Mutating a minibinder against an Entomomonas cupin domain protein

The target was a quercetin 2,3-dioxygenase C-terminal cupin domain-containing protein from Entomomonas, and the sequence used may represent only one domain of it.

Target sequence: MNHKQISIRGCILCIGNGVEDDTFTNPNKNVGEINHYIFPILGSGSVSNGQKSLLLEEGKLTDLTAFVGNEINYQVAKESEWVAFNSLLERTMNVQIITETPTNLYKNDLEETIFVALKGEVTINEKSLLPFKSGRLFKSNKATIILNENSILAAITFKE

The site comprised several β-strands and neighbouring loops. It was engaged by a 77-residue minibinder with a short N-terminal strand and three helices.

Starting binder sequence: DDFEEIDAGFEVEEIAALLRIRMAESNEDPETVFRIVKRKLKRQRRENPEFDSQSDESFDKAMEAAKRLFEEQLERQ

Predicted starting complex, target first:
């Protein structure tokens, strides 16, 4: 399996592409200490920590915090694409997946928001994000979010 | 501007957190932990150049600053 890691302001994104049935081991062994999420962009699979196992569905964010353990293993389908979100900060991380252009302006009065495009092109305040490019919106500022068809955006926040 | 693009990269607090995680996982001394983490991060940057616009100089500076922060955190324990 081919995978990459991106560090963005305390979040590590682990990006994987399934080439065949394979087991992907999360390179951060402590991901179960704080929030950990996985989102299958394309394809399906499963995740296990040696005690529990879950089936993962395409397009559904799954919270893996209950998989507290030393190692999380992913079994990926052929030609799948995955993103796992791992917090490096000892603060609660929230991930929201946005798949449709919102009808209202985005605003968060409590925390800044890190936006990361996962698929397609997303425009935030007239700036385009291509896949795995990111930006930040300072708290209390407003954002106009526009998603092209088949685009996916992640909004990442850290609670103080 | 309300929305600002950011570059992916390894910042001081993130590196210090990785050092603390590695230290907690092993019985190795802090210098060994630092070498291991630095080697891993250098490899990741080399393998993922399309996502990392950080210069080698900036990375080295961040690594040294993170080492100092990590050592200060160990002293407070």

All structures were computed, and each outcome reflects a predicted score for the interface, not a measured affinity.

At the start, binder E4 and I6 formed backbone hydrogen bonds with target R136 and S134, and binder F3 lay among target F115, I124 and L137. Binder G9 paired with the backbone of target S7, the first helix rested on target L88, and binder F51 met target K4, I6 and F132.

Each step mutated the parent sequence, meaning the best design up to that point. Below, target residues are always marked as such, and all others belong to the binder.

Step 1. With F10W, M23R and D52Y, the design was predicted to bind far better. In its loop, W10 kept the contact with target S7 and also reached target I12. D52 had made no lasting contact, whereas Y52 lay against target I6 and hydrogen-bonded to the backbone of target Q5 and S7. Position 23, in the first helix, stayed off the interface. The added aromatic contacts plausibly helped, but no mutation was tested alone. All three entered the parent sequence.

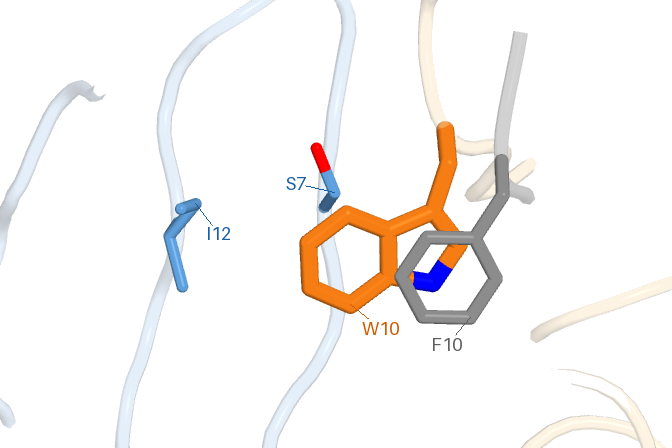
F10W beside target S7 and I12, with the old side chain in gray, the new one in orange and target residues in blue. Each close-up shows one of several predicted models, with close polar atoms joined by dashes; the text goes by what most predictions agree on, which may be fewer bonds.

Step 2. E25A with F51I was far inferior by the score. The loop residue F51 had touched target I6 and F132, but isoleucine retained only the first of these. In the first helix, A25 lost a marginal contact with target P27. Losing the contact between aromatic rings seemed the likelier cause, although the mutations were not separated.

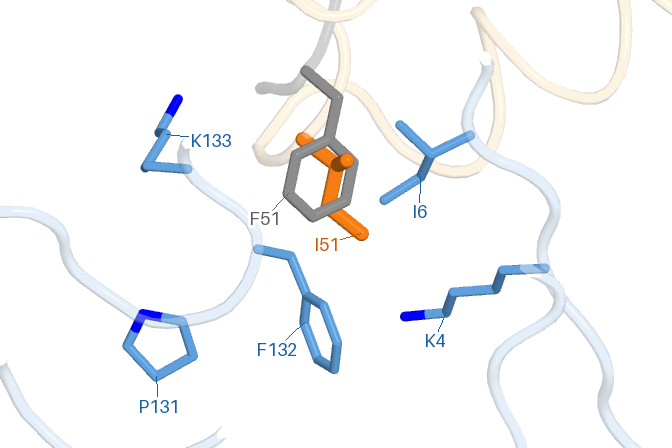
F51I with target K4, I6, P131, F132 and K133.

Step 3. The pair E5P and I6M was predicted to be highly damaging. Methionine preserved the backbone bonds to target S134 but lost isoleucine's contact with target I8, while P5 settled against target K127. Proline lacks an amide hydrogen and may have strained the strand, or the unbranched methionine may have fitted less snugly.

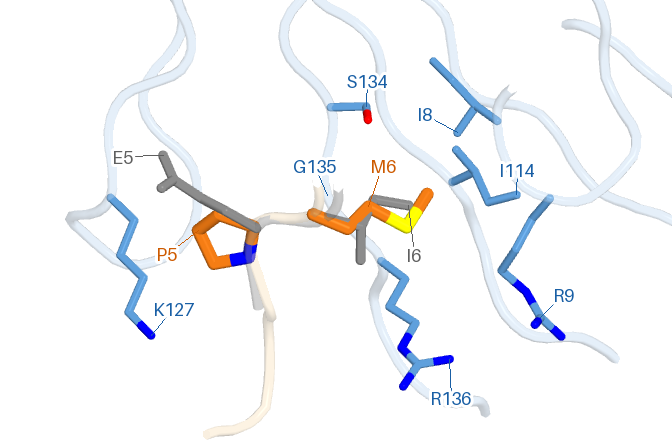
I6M and E5P with target I8, R9, I114, K127 and S134 to R136.

Step 4. E50W was predicted to make binding much worse. This loop position kept its backbone hydrogen bond to target K133 but lost its salt bridge to target K4, and nearby Y52 lost its bond to target S7. A bulky neutral ring probably made a poor substitute for a carboxylate beside a lysine.

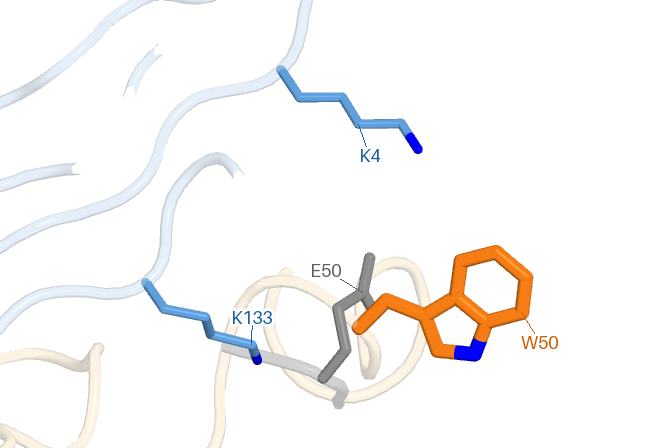
E50W with target K4 and K133.

Step 5. By the score, E4L was inferior to the parent sequence. Leucine maintained the strand's backbone pairing with target R136 and its contact with target F138. It gave up both the salt bridge and the packing with target R136, suggesting that the acidic side chain added something beyond strand pairing.

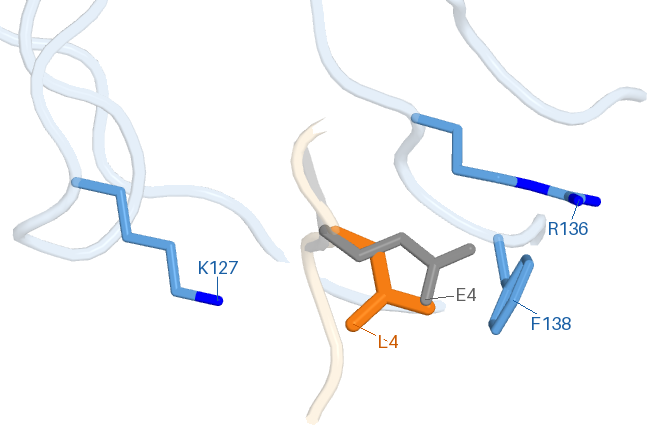
E4L with target K127, R136 and F138.

Step 6. Together, D2P and F51Y were predicted to be advantageous. Just ahead of the strand, P2 kept the backbone bond to target F138 and the contact with target N141, and added packing against target L137. Y51 met target I6 and F132 as phenylalanine had. Proline may have supplied nonpolar surface and rigidity, but its share of the gain was not isolated. Both mutations were carried forward.

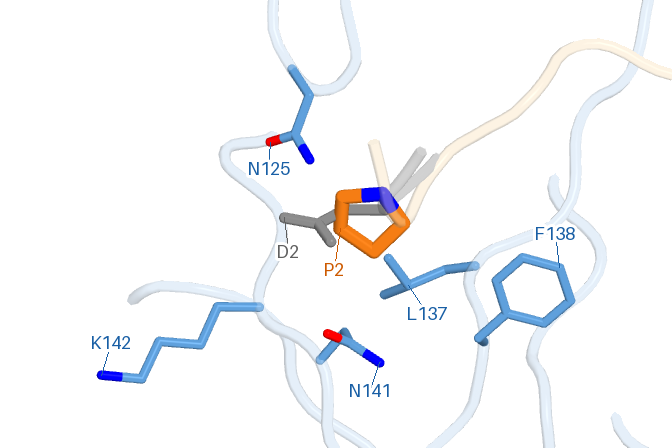
D2P with target N125, L137, F138, N141 and K142.

Step 7. Q44I, in the second helix, was superior by the score. Glutamine had hydrogen-bonded to target Q5, whereas isoleucine had no consistent partner. Elsewhere, F3 gained contact with target L129, and W10 gained a hydrogen bond to target S7 while losing target I12. These mixed shifts did not clearly explain the gain. Q44I joined the parent sequence.

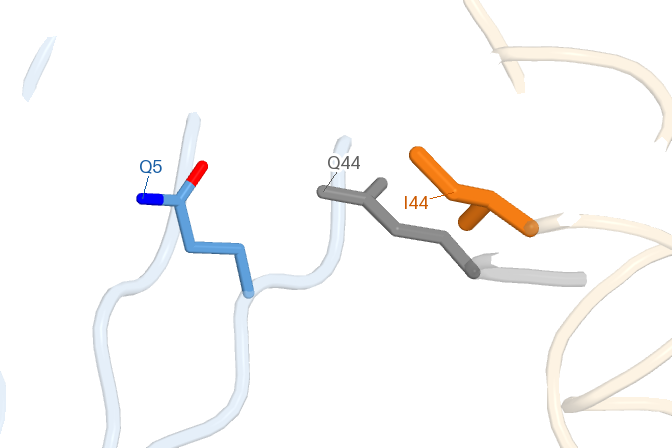
Q44I with target Q5.

Step 8. The G9S variant was predicted to bind worse. Serine kept the loop's backbone pairing with target S7 and added another hydrogen bond there, but neighbouring W10 lost its own bond to that residue. The loop may have needed a backbone shape that glycine adopts more easily.

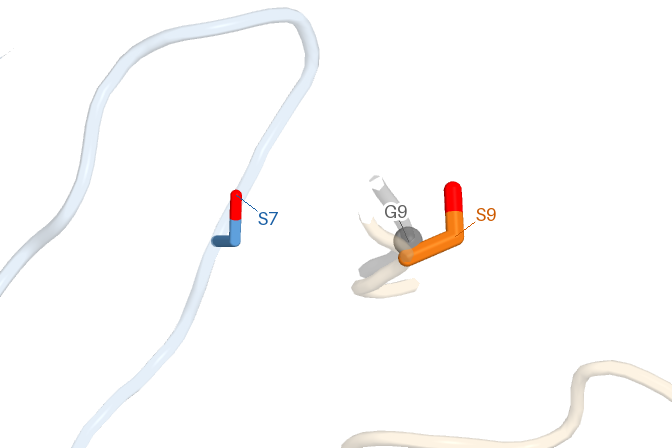
G9S with target S7.

Step 9. E14T was predicted to be damaging. From the first helix, glutamate had hydrogen-bonded to target S7 and leaned on target L88. Threonine only grazed these residues, probably because its short, branched side chain could not span the gap.

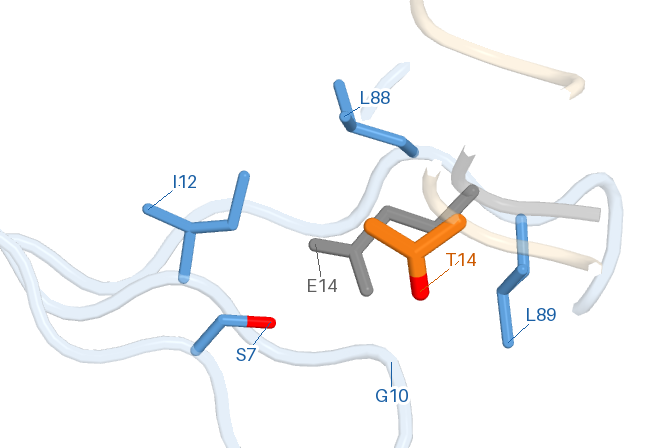
E14T with target S7, G10, I12, L88 and L89.

Step 10. Combining R46K and A65E gave a design that was inferior by the score. These positions, in the second and third helices, had no persistent contact with the target before or after. W10 lost its hydrogen bond to target S7 while other bonds formed, leaving the cause unclear.

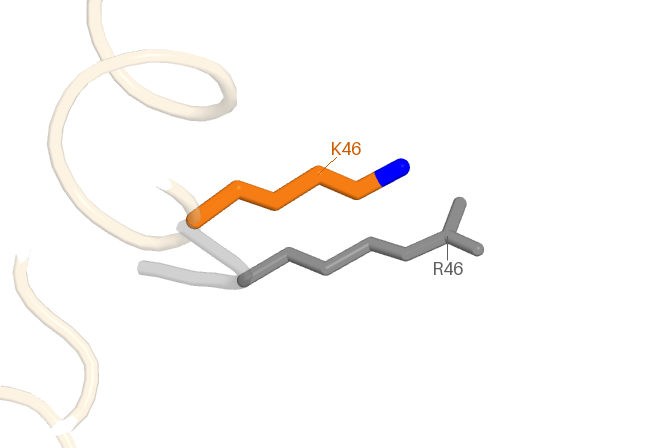
R46K, with no target residue close enough to draw.

Step 11. With E5V, predicted binding was worse. In the strand, valine kept the contact with target L129 and added target K127. However, F3 lost target L129, E4 lost target F138, and E14 lost its bond to target S7. Valine generally suits strands, but here it may have displaced its neighbours.

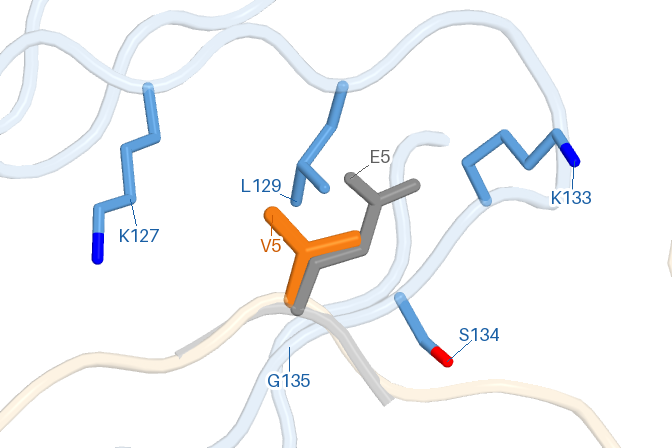
E5V with target K127, L129, K133, S134 and G135.

Step 12. R76A was predicted to be tolerated, scoring about the same as the parent sequence. Neither side chain engaged the target from this position in the third helix, consistent with the neutral result. The mutation was not kept.

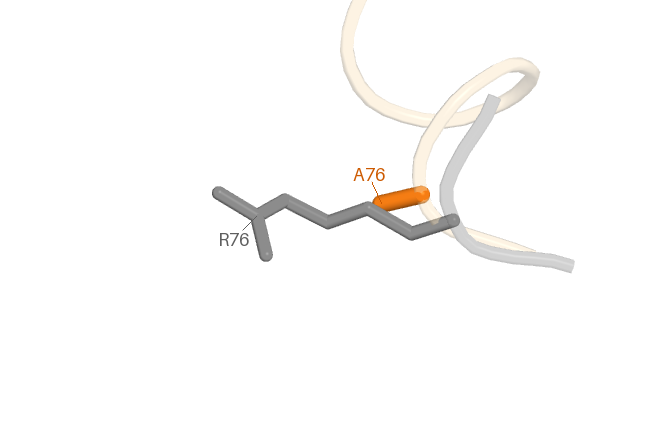
R76A, with no target residue near enough to show.

Step 13. P2I with F3W was predicted to bind far worse. I2 no longer touched target L137. W3 kept most of phenylalanine's partners but lost target N125 and the backbone hydrogen bond to target K127, which also lost its salt bridge with binder D1. The larger ring may have crowded the strand, though removing proline could also have contributed.

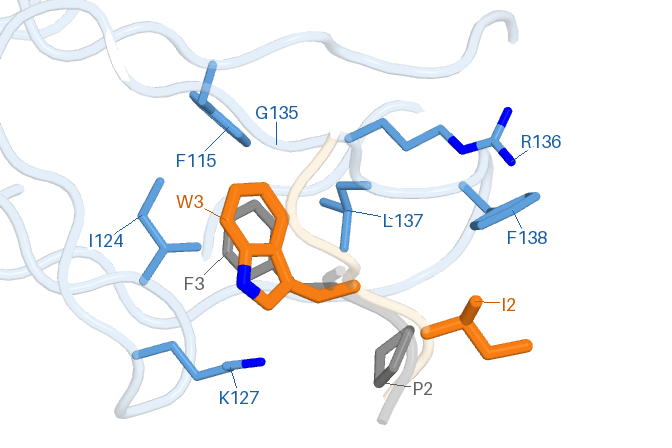
F3W and P2I with target F115, I124, K127 and G135 to F138.

Step 14. The score placed R22E as inferior to the parent sequence. Neither residue at this first-helix position held a contact with the target. Reversing the charge might have altered the binder's own electrostatics, but the small shifts at the interface offered no clear explanation.

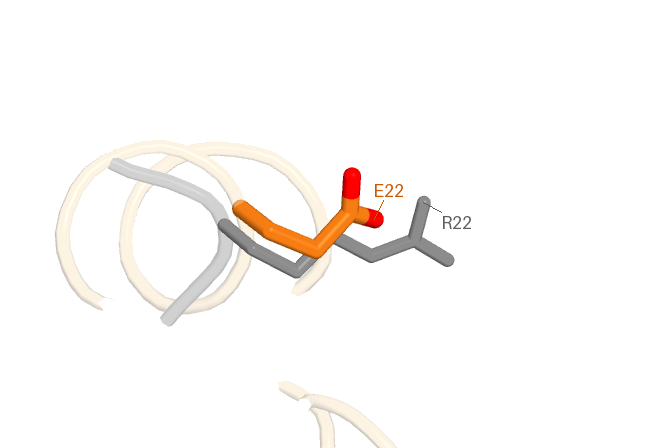
R22E, with no target residue within drawing range.

Step 15. D60E, in the third helix, was predicted to be damaging. Neither acid engaged the target, and no contacts changed elsewhere, so the interface did not account for the result.

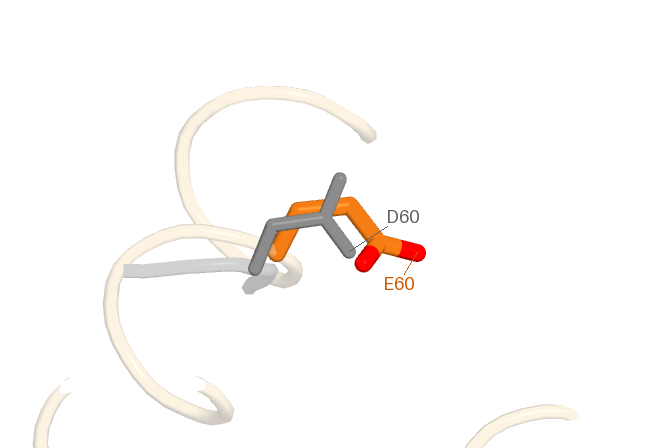
D60E, with no target residue close enough to appear.

Step 16. A design carrying E5V and A16V was predicted to bind worse. V5 again added target K127 while F3 lost target L129, and position 16 in the first helix remained off the interface. Since E5V alone had been unfavorable, the result showed only that A16V did not rescue it.

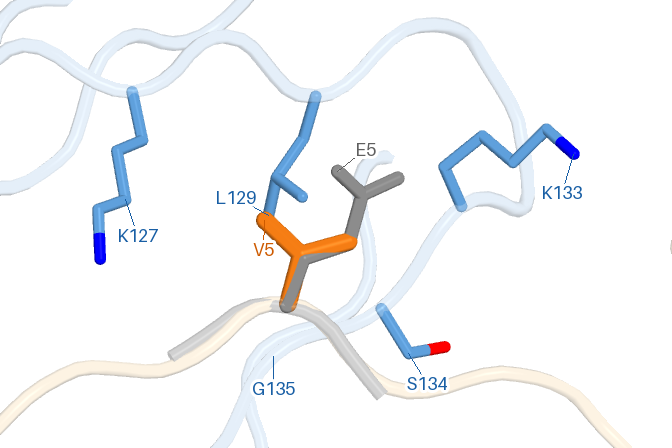
E5V beside target K127, L129 and K133 to G135.

Step 17. G9S with I36T was inferior by the score. As in step 8, serine gained a hydrogen bond to target S7 while W10 lost one. Position 36, in the second helix, had no regular target partner in either form, so G9S may have been enough to explain the decline.

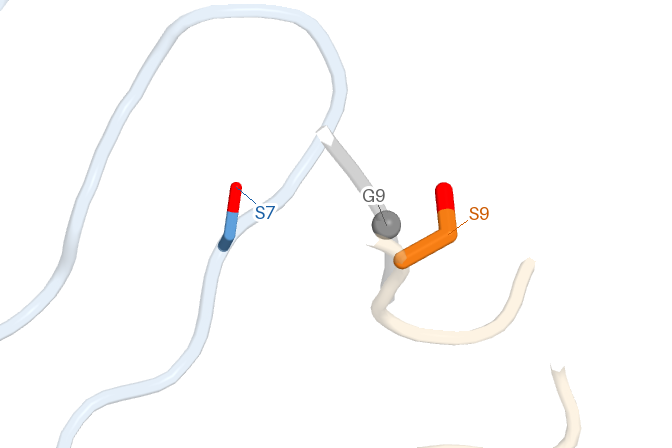
G9S beside target S7.

Step 18. Predicted binding was worse with G9Y. Tyrosine retained the backbone pairing with target S7 and added both packing and a hydrogen bond with target R9. Meanwhile, binder I6 lost target I114 and E14 lost target L88. Both a small and a large side chain had now added interactions yet fared worse, supporting the inference that this loop preferred glycine's geometry.

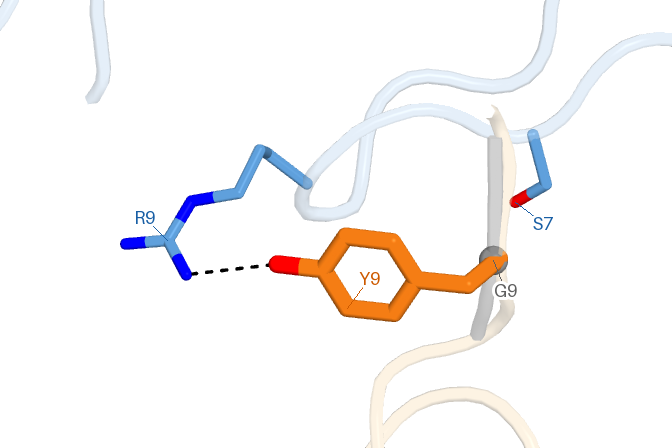
G9Y with target S7 and R9.

Step 19. Y52M was predicted to be severely damaging. From its loop, tyrosine had hydrogen-bonded to the backbone of target S7, whereas methionine made no lasting contact. This single mutation suggested that a hydroxyl held out on a rigid ring mattered here, although it did not separate the roles of ring and hydroxyl.

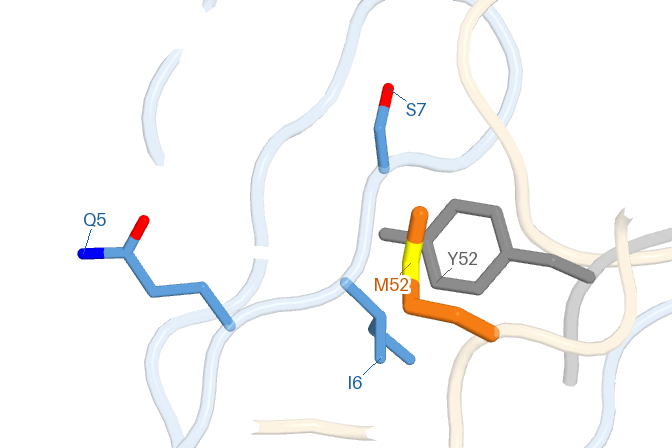
Y52M with target Q5, I6 and S7.

The best design was the parent sequence established in step 7, carrying D2P, F10W, M23R, Q44I, F51Y and D52Y. It was predicted to bind far better than the starting design, and its interface was modelled with confidence.

Final binder sequence: DPFEEIDAGWEVEEIAALLRIRRAESNEDPETVFRIVKRKLKRIRRENPEYYSQSDESFDKAMEAAKRLFEEQLERQ

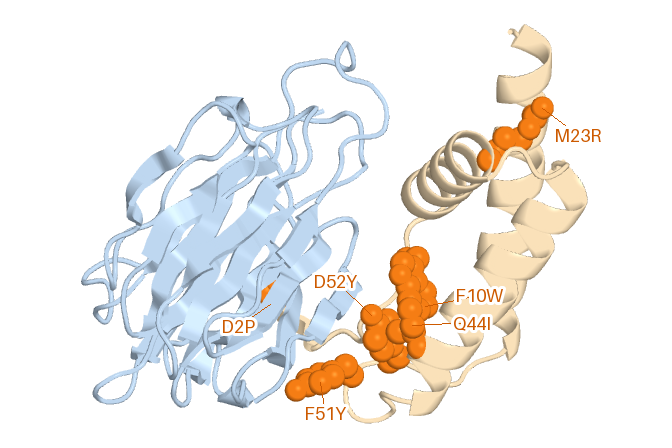
The whole final complex, with the target in pale blue, the binder in pale orange and side chains that differ from the start as orange spheres.

For this target, the predictions favored an N-terminal segment paired with the backbone of target S134, R136 and F138. Along it, they favored proline at position 2 against target L137, phenylalanine at 3 among target F115, I124 and L137, and isoleucine at 6 against target I8 and I114, although these preferences came from paired mutations. Single mutations supported glutamate at 4, opposite target R136, and glutamate over valine at 5.

Around target S7, the predictions favored glycine at 9, the long polar reach of glutamate at 14 and especially tyrosine at 52. Tryptophan at 10 belonged to a favorable combination, as did tyrosine at 51, where an aromatic ring met target I6 and F132. Glutamate was preferred to tryptophan at 50, and isoleucine to glutamine at 44 despite having no direct partner.

The predictions argued against adding a side chain at 9, replacing the acids at 4, 5 or 50 with hydrophobic residues, and removing the rings at 51 or 52. Tryptophan at 3 and proline at 5 were also suspect, though neither was tested alone. Finally, they favored keeping R22 and D60, a reminder that positions away from the interface were not automatically free to change.